# Mutating an antibody Fv against a TonB C-terminal domain

The target is a TonB C-terminal domain-containing protein from Campylobacterota, possibly just one domain of it. Its site combines a strand available for backbone pairing, a hydrophobic patch, and basic residues on the adjoining strands, loop and helix.

Target sequence: MQKVNHVKKNQFLNQIRGKINRNKTYPRIAQRRRMQGTVNVRFTILSNGQVSNIFLRGKKVFYSSARNAVKKAFPINVKHVPFSLPTTVNLTLHYQLR

Starting Fv: VH: QVQLQESGPGLVKPSETLSLTCTVSGGSVSSSRYSWGWIRQPPGKGLEWIGSIAPGFPNVYNPSLKSRVTISVDTSKNQFSLKMNSMTAADTAVYYCARGFALETDDVYDFDPPPFDYWGQGTLVTVSS VL: QSALTQPPSVSGAPGQRVAISCTGSSASIRSGDGVHWYQQLPRTAPKLLIYGNNKRASGVPDRFSGSQSGTSASLVITGLQPEDEADYFCQSSSEDDDDPVFGTGTKVTVL

Predicted complex (target, then binder):
């Protein structure tokens, strides 16, 4: 397998973040209480494009939203992944009011 | 089975930096389900969480101590360490290292707040001239 | 990071029941948060007793039980024994963050 440069990997991770962000919902209680924050997410993308080993750390009110957003972004099409699988990915989800 | 052991100086002069190391045996500091924390206890008083490190996550620190605390990991030695700058007499305490474990909800794990299931024996650090 | 409030001491005779409360005086124990409990025997490290409100850690006798209701948590010791004389600490998260916060501690005295 050919080693992928950081530009292609970062572009793919941004597409994953975009897919996950489309799945986010703002929890009603967080909206009522004007809460904002982040959730750090670690997960493993498997060779078959499924996700496993999802770990969360951050603002607890957003955990249910973050969990569901990550789960709904998978499976992915592995033909387009520009790096070897399985791999562990770390992402930060941002929850901001407008 | 898992054992944690603190090591470092028992006496620190005011304004100096405390450096402690926790050696882990019977398990790995790189294990994905665990966090590794430092907790202190002033003599005759309660427990205060200092900070924690978990693989793949930013370090987290007690906000009241954050400006002078650094936690690091050395995976080759299976150790994690605490540095605390600008020590004063108020920092005199028994310092513990401890293992926290992630809790599961719907096949997803989190460290909020992790229970600490293994503790070192503790090391007394006295800050005195 | 405010501490969770516990009574400073409780006491009981052997065989009696004691209960230890854990309350957020400046912040509530939040719904869905796990409360953990630790026993600290004199001059030893804390030992995990209860995690996730009501789950006993390995090797912990069933005379120790935990519960959470509303903004408060409780550790109950039934059939109190002399070896239960120790300090007990609850743990939850801070109000706005996921940081560990310990209770003020309760000394259990066996009469």
């Amino acid at each position: 397998m050919q080693k992928v440069n950081h530009v292609k990997k970062n572009q793919f991770l941004n597409q994953i973040r975009g897919k996950i962000n489309r799945n986010k919902t703002y929890p009603r209680i967080a909206q009522r209480r004007r809460m904002q924050g982040t959730v750090n997410v670690r997960f493993t993308i498997l060779s078959n494009g499924q996700v496993s080993n999802i770990f969360l750390r951050g603002k607890k009110v957003f955990y249910s939203s973050a969990r569901n957003a990550v789960k709904k972004a998978f499976p992915i099409n592995v033909k387009h992944v520009p790096f070897s699988l399985p791999t562990t990915v770390n992402l930060t989800l941002h929850y901001q009011l407008r | 089975q898992v054992q944690l052991q603190e090591s470092g100086p028992g006496l620190v002069k005011p304004s100096e930096t405390l450096s402690l190391t926790c050696t882990v045996s019977g398990g790995s500091v790189s294990s994905s389900r665990y966090s590794w924390g430092w907790i202190r206890q002033p003599p005759g008083k309660g427990l205060e969480w200092i900070g924690s490190i978990a693989p793949g996550f930013p370090n987290v620190y007690n906000p009241s101590l954050k400006s002078r605390v650094t936690i690091s990991v050395d995976t080759s030695k299976n150790q994690f360490s605490l540095k605390m700058n600008s020590m004063t007499a108020a920092d005199t305490a028994v310092y513990y290292c401890a293992r926290g474990f992630a809790l599961e909800t719907d096949d997803v794990y989190d460290f909020d707040p992790p229970p600490f299931d293994y503790w070192g024996q503790g090391t007394l650090v006295t800050v005195s001239s | 990071q405010s501490a969770l409030t516990q009574p400073p001491s409780v006491s009981g005779a052997p065989g009696q029941r004691v209960a230890i409360s854990c309350t957020g005086s400046s912040a509530s124990i939040r719904s869905g948060d796990g409360v953990h409990w630790y026993q600290q025997l004199p001059r030893t490290a804390p030992k995990l007793l209860i995690y996730g409100n009501n789950k006993r850690a390995s090797g912990v006798p069933d005379r120790f039980s935990g519960s959470q209701s509303g903004t408060s948590a409780s550790l109950v010791i039934t059939g109190l024994q002399p070896e239960d004389e120790a300090d007990y600490f609850c743990q939850s998260s801070s109000e706005d963050d996921d940081d560990p916060v310990f209770g003020t501690g309760t000394k259990v005295t066996v009469l």

All structures and binding outcomes here are computed predictions, and none comes from an assay. Binder residues carry H: or L: for the heavy or light chain, target residues have no prefix, and numbering is sequential along each chain.

Initially, CDR-H3 pairs with the backbone of I54 and L56, several heavy-chain side chains surround F55, and the light chain reaches K59 and K60. Each candidate is made from, and compared with, the incumbent, the best design so far.

## H:F57M, H:V108T, L:D99Y, L:P100A

H:F57 lies across N40, V41, R42 and F55 through R57, while H:V108 touches I54, L56 and R67. Neither light-chain residue makes a steady contact.

The predicted effect is negative. Methionine gives up V41 and R42, threonine hydrogen-bonds to R67 but leaves L56, and L:D33 loses its K60 salt bridge. Reduced packing is a plausible cause.

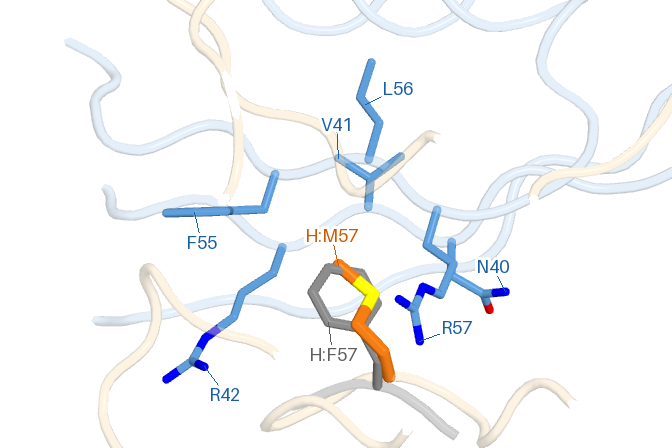
H:F57M is shown beside N40, R42, F55 and R57, with the old side chain gray, the new one orange and target residues blue. Each close-up shows one of several predicted models, with close polar atoms joined by dashes; only those that persist from model to model count as bonds in the text.

## H:F57Y, H:D110N, H:P113F, L:G32N

Besides the broadly packed H:F57, this candidate changes H:D110, which rests on L56 and Y63, and two residues that graze K60.

It is predicted to be severely damaging. No reliable pose emerges, so contacts cannot tell us why.

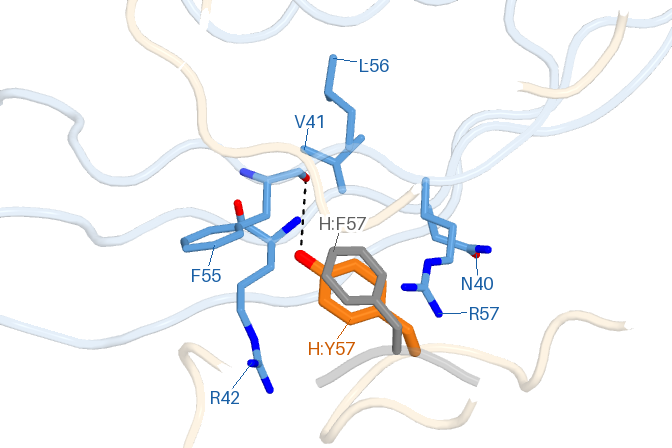
H:F57Y is shown with N40, R42, F55 and R57.

## H:V60Y, H:A102I, H:D106W

H:V60 touches R57, H:A102 touches F55, and H:D106 makes a backbone hydrogen bond to K71.

These mutations are predicted to be damaging. Tyrosine adds hydrogen bonds to N40 and R57, and isoleucine keeps F55, but tryptophan only brushes R67. H:D110 leaves L56, and H:D112 leaves K60 and Y63, suggesting that the added bulk unsettles CDR-H3.

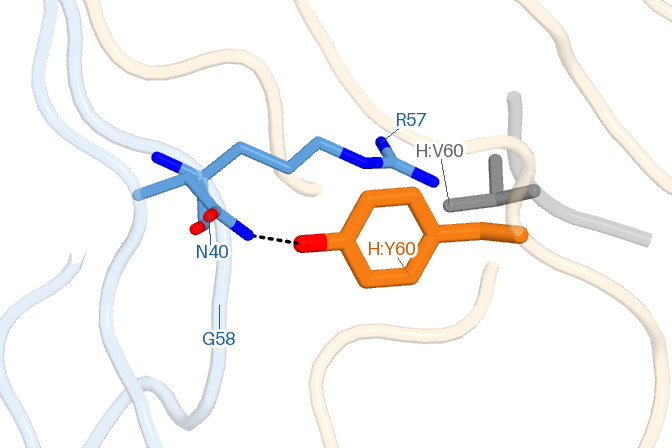
H:V60Y appears with N40, R57 and G58.

## H:D106Y, H:Y109I, H:D112Y

H:D106 bonds to K71, H:Y109 pairs with I54 and L56 while leaning on F55, and H:D112 meets K60 and Y63.

The predicted effect is strongly negative, with no trustworthy pose. Disturbing three CDR-H3 contact points together may be too much.

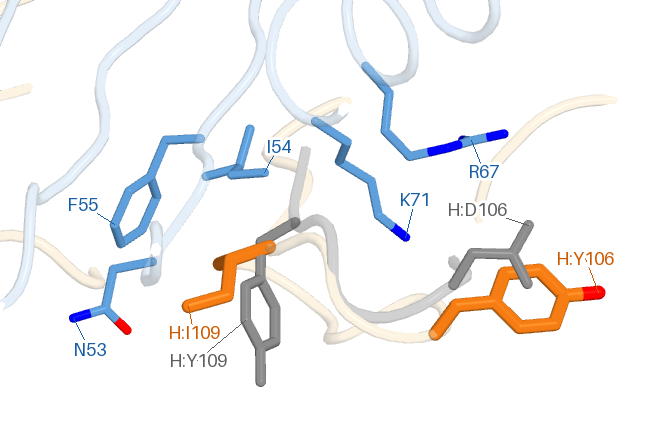
H:Y109I and H:D106Y are shown with I54, F55, R67 and K71.

## L:D33N, L:E95D

L:D33 forms a salt bridge with K60, whereas L:E95 has no steady partner on the target.

The pair is predicted to be advantageous and gives a new incumbent. The bridge disappears, as does the bond from L:D96 to K59, and L:D95 only grazes K60. However, L:A27, L:S31 and L:S94 now hydrogen-bond to K60, and this polar network may outweigh the losses.

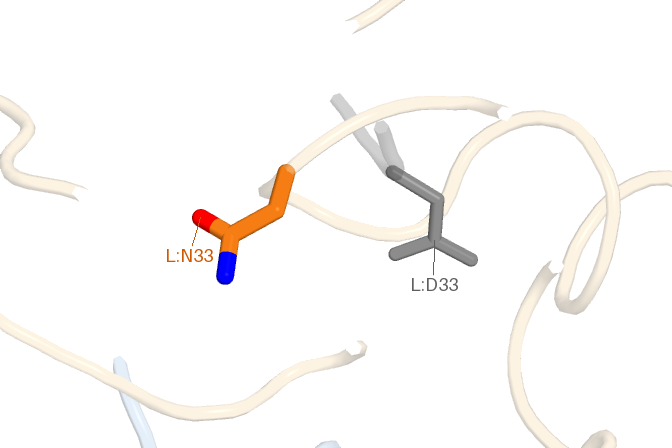
L:D33N is shown with the old binder laid onto the new pose and no target residue close enough to draw.

## H:F57Y, L:D95W, L:D96S, L:D97W

H:F57 covers the patch around F55, and L:D95 grazes K60. In this incumbent, L:D96 bridges to target R33, touches M35 and pairs with the K60 backbone, while L:D97 bridges to K59.

The candidate is predicted to be highly damaging and yields no dependable pose. Removing three acids beside a basic surface could be responsible, as could H:F57Y, now present in two large setbacks.

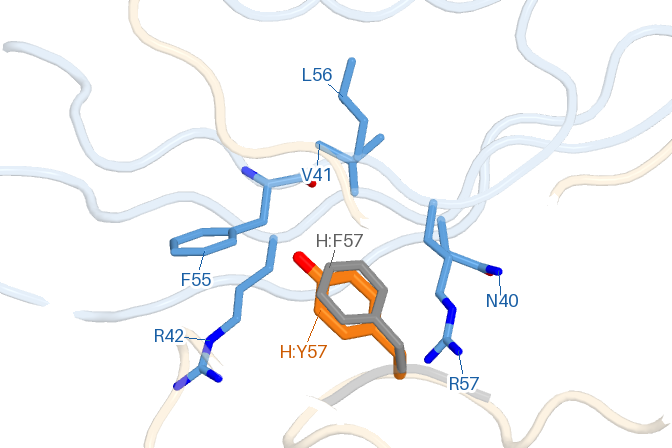
H:F57Y appears among N40, V41, R42 and F55 through R57.

## H:S52P, H:P58R, H:D110S, L:D96L

H:S52 skims R57, H:P58 sits on N40, H:D110 contacts L56 and Y63, and L:D96 engages target R33, M35 and K60.

Here the predicted effect is negative. Leucine keeps M35 and the K60 backbone bond but cannot form the salt bridge, and the three new heavy-chain residues make little or no contact. Arginine near R57 may also add repulsion.

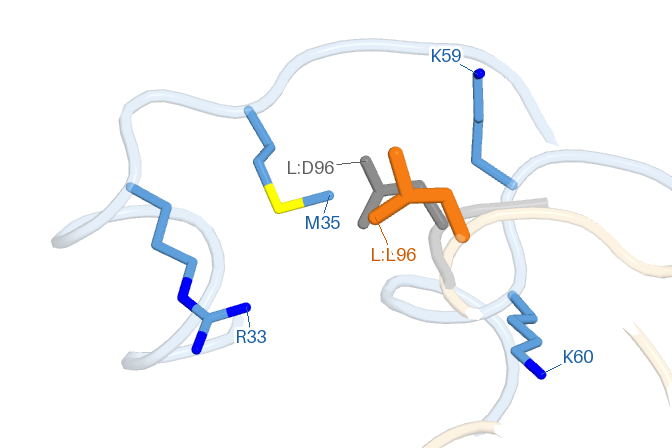
L:D96L is shown with target R33, M35, K59 and K60.

## H:P58D, L:D97L

H:P58 rests against N40, and L:D97 pairs its charge with K59.

Replacing both is predicted to be damaging. Aspartate scarcely reaches N40, leucine offers K59 only packing, and L:D96 loses target R33 and M35. A new bridge from L:D98 to R57 apparently fails to compensate.

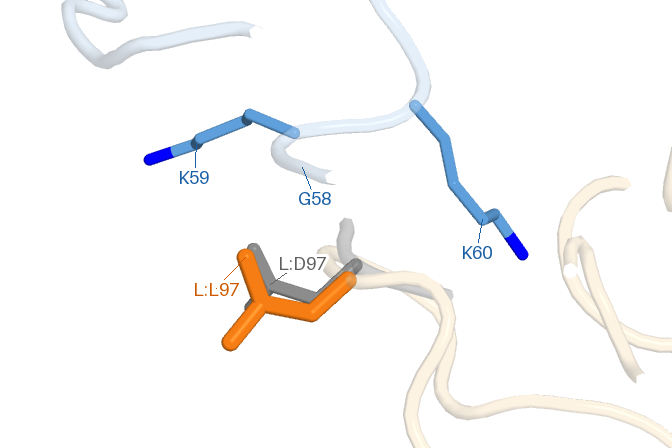
L:D97L appears beside G58, K59 and K60.

## H:S52Y, H:Y109W, L:S93R, L:D97N

H:S52 skims R57, H:Y109 pairs with the strand, L:S93 hydrogen-bonds to K60, and L:D97 bridges to K59.

A strongly negative effect is predicted. Tyrosine still skims R57, and tryptophan preserves the pairing and F55 contact. K59, however, loses its acidic partner and gains L:R93 as a neighbour, making electrostatics the likeliest explanation.

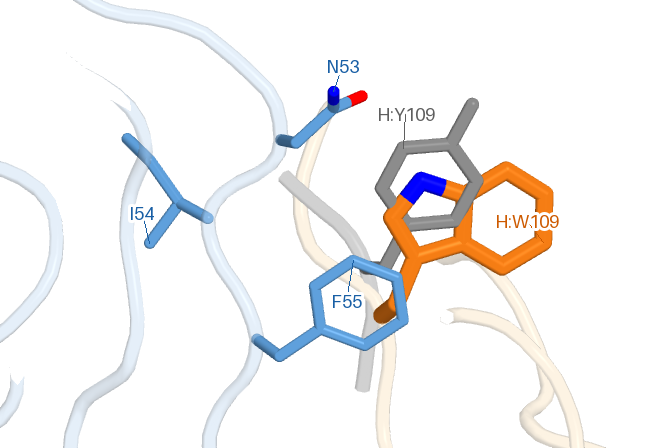
H:Y109W is shown with N53, I54 and F55.

## H:S32L, H:F111M, H:D112G

H:S32 lightly touches R42 and F55, H:F111 lies against F55 and R57, and H:D112 contacts Y63 and bridges to K60.

This combination is predicted to be highly advantageous and becomes the incumbent. Leucine packs against R42 and makes a backbone hydrogen bond to it. Methionine keeps F55 and R57 while adding a backbone pairing with L56. Glycine makes only glancing contacts, and H:D110 takes over the K60 bridge. A flexible side chain followed by glycine may let the loop settle closer to the strand.

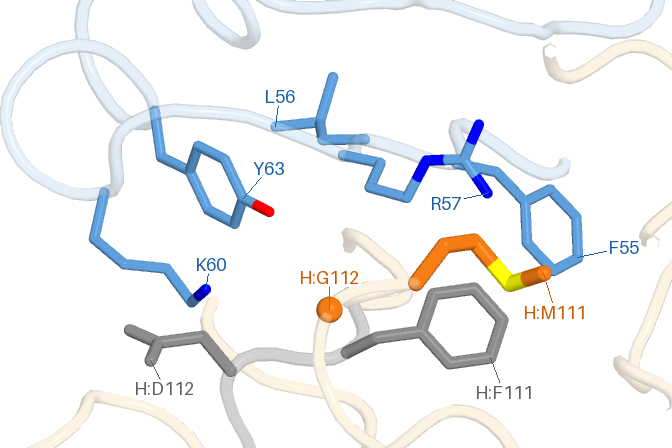
H:F111M and H:D112G appear with F55, L56, R57, K60 and Y63.

## H:L32G, H:M111F, H:G112D

H:L32 holds R42, H:M111 pairs with L56, and H:G112 lightly touches the nearby surface. Two of these mutations restore starting residues.

The predicted effect is negative. Glycine keeps the backbone bond to R42 without the packing, and the extra L56 pairing vanishes although H:D112 regains K60. This supports the value of the lost contacts without separating their contributions.

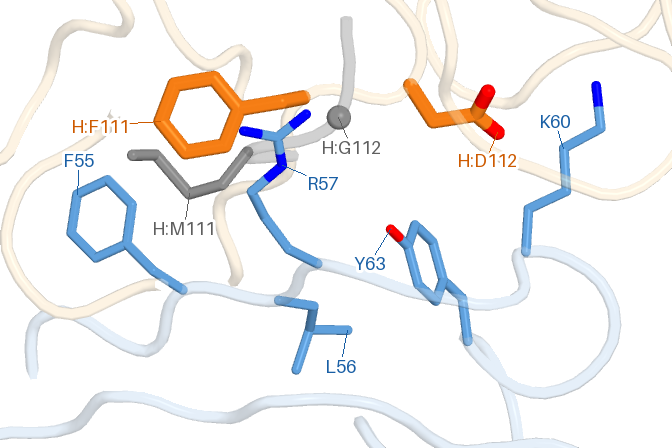
H:M111F and H:G112D appear with F55, L56, R57, K60 and Y63.

## H:R33N, H:A102P, H:P113D, L:D98N

H:R33 grazes R42 and F55, H:A102 grazes F55, and H:P113 grazes K60. L:D98 has no steady contact.

The set is predicted to be advantageous and is carried forward as the incumbent. H:P102 packs against F55, while L:N98 lies against K60 and hydrogen-bonds to Y63. H:N33 remains peripheral, and H:D113 has no steady contact. The new contacts probably help, though no mutation is isolated.

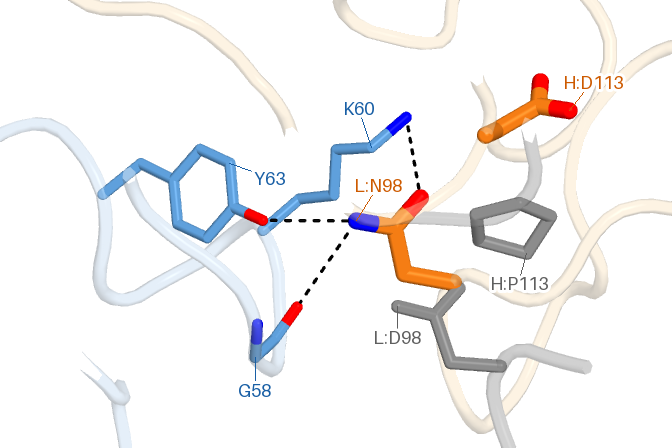
L:D98N and H:P113D are shown with G58, K60 and Y63.

## H:L32F, H:Y109D

H:L32 engages R42, and H:Y109 contacts I54, F55 and L56.

This candidate is predicted to be damaging. Both positions keep their contacts and phenylalanine adds T88, but H:D107 loses its R67 salt bridge. The contacts explain little else, although aspartate may suit F55 less well than an aromatic ring does.

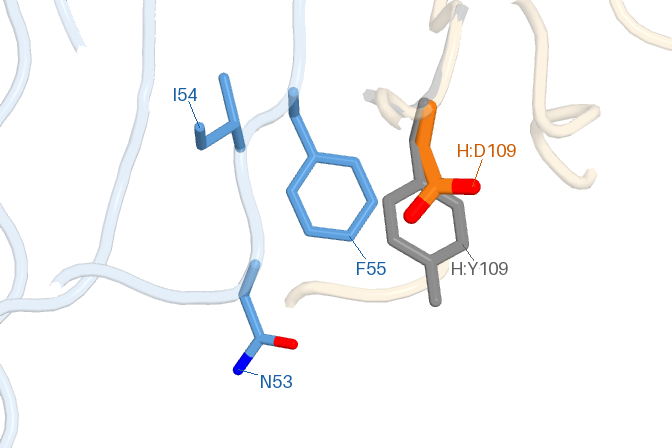
H:Y109D appears beside N53, I54 and F55.

## H:L32V, H:D110L, L:D96M

H:L32 holds R42, H:D110 bridges to K60 and hydrogen-bonds to Y63, and L:D96 now only brushes K59.

The mutations are predicted to be tolerated, with little net change, so the incumbent stays. Valine retains R42, leucine packs against L56 and Y63, and methionine reaches M35 and the K60 backbone. New packing and light-chain bonds to K60 seem to offset the lost polar contacts.

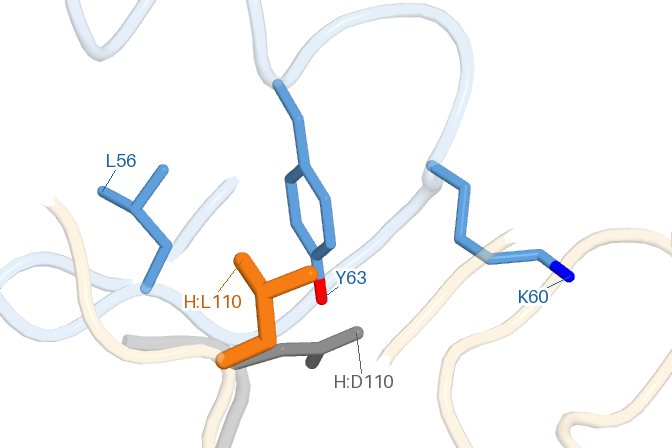
H:D110L is shown with L56, K60 and Y63.

## L:G32Y, L:N98K

L:G32 grazes K60, while L:N98 contacts K60 and Y63.

The predicted effect is about neutral, leaving the incumbent in place. Lysine shifts to G58 and K59, with a backbone hydrogen bond to R57. Tyrosine covers K60 and Y63, perhaps replacing what asparagine supplied.

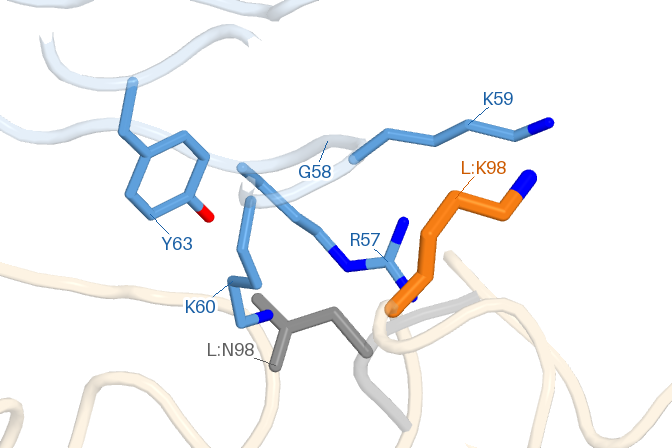
L:N98K appears with R57, G58, K59, K60 and Y63.

## The resulting design

The best design is the candidate that introduces H:R33N, H:A102P, H:P113D and L:D98N, on top of L:D33N, L:E95D, H:S32L, H:F111M and H:D112G. Its predicted advantage over the start is large, and its interface is modelled with confidence.

Final Fv: VH: QVQLQESGPGLVKPSETLSLTCTVSGGSVSSLNYSWGWIRQPPGKGLEWIGSIAPGFPNVYNPSLKSRVTISVDTSKNQFSLKMNSMTAADTAVYYCARGFPLETDDVYDMGDPPFDYWGQGTLVTVSS VL: QSALTQPPSVSGAPGQRVAISCTGSSASIRSGNGVHWYQQLPRTAPKLLIYGNNKRASGVPDRFSGSQSGTSASLVITGLQPEDEADYFCQSSSDDDNDPVFGTGTKVTVL

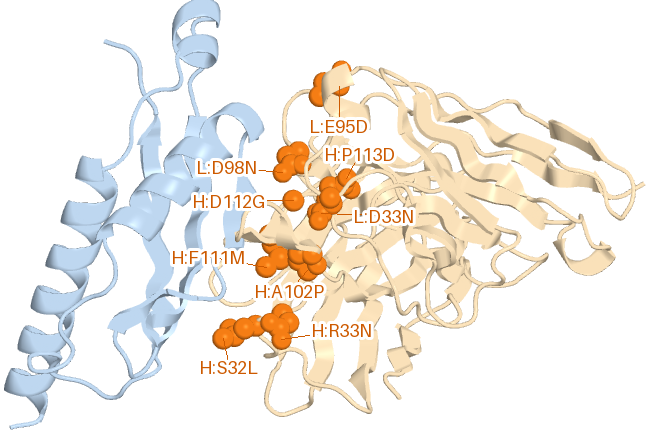
The final complex shows the target in pale blue, the binder in pale orange, and side chains that differ from the start as orange spheres.

## What this target wants

The predictions favor a CDR-H3 that pairs with I54 and L56 through the backbones of H:Y109 and H:M111, followed by glycine at H:112. Around it, they favor nonpolar or aromatic packing: H:F57, H:P102, H:Y109 and H:M111 on F55, H:V108 on I54 and L56, H:P58 on N40, and an aliphatic residue at H:32 against R42.

The basic rim suits acids and hydrogen-bonding groups, with H:D107 facing R67 and K71, and H:D110 and L:N98 facing K60 and Y63. Those last two appear replaceable when other contacts compensate.

The predictions argue against tyrosine at H:57, replacing H:P58 or H:Y109, removing the acid at L:97, and placing arginine at L:93 near K59. Each warning comes from mutations made in combination, so individual blame remains an inference.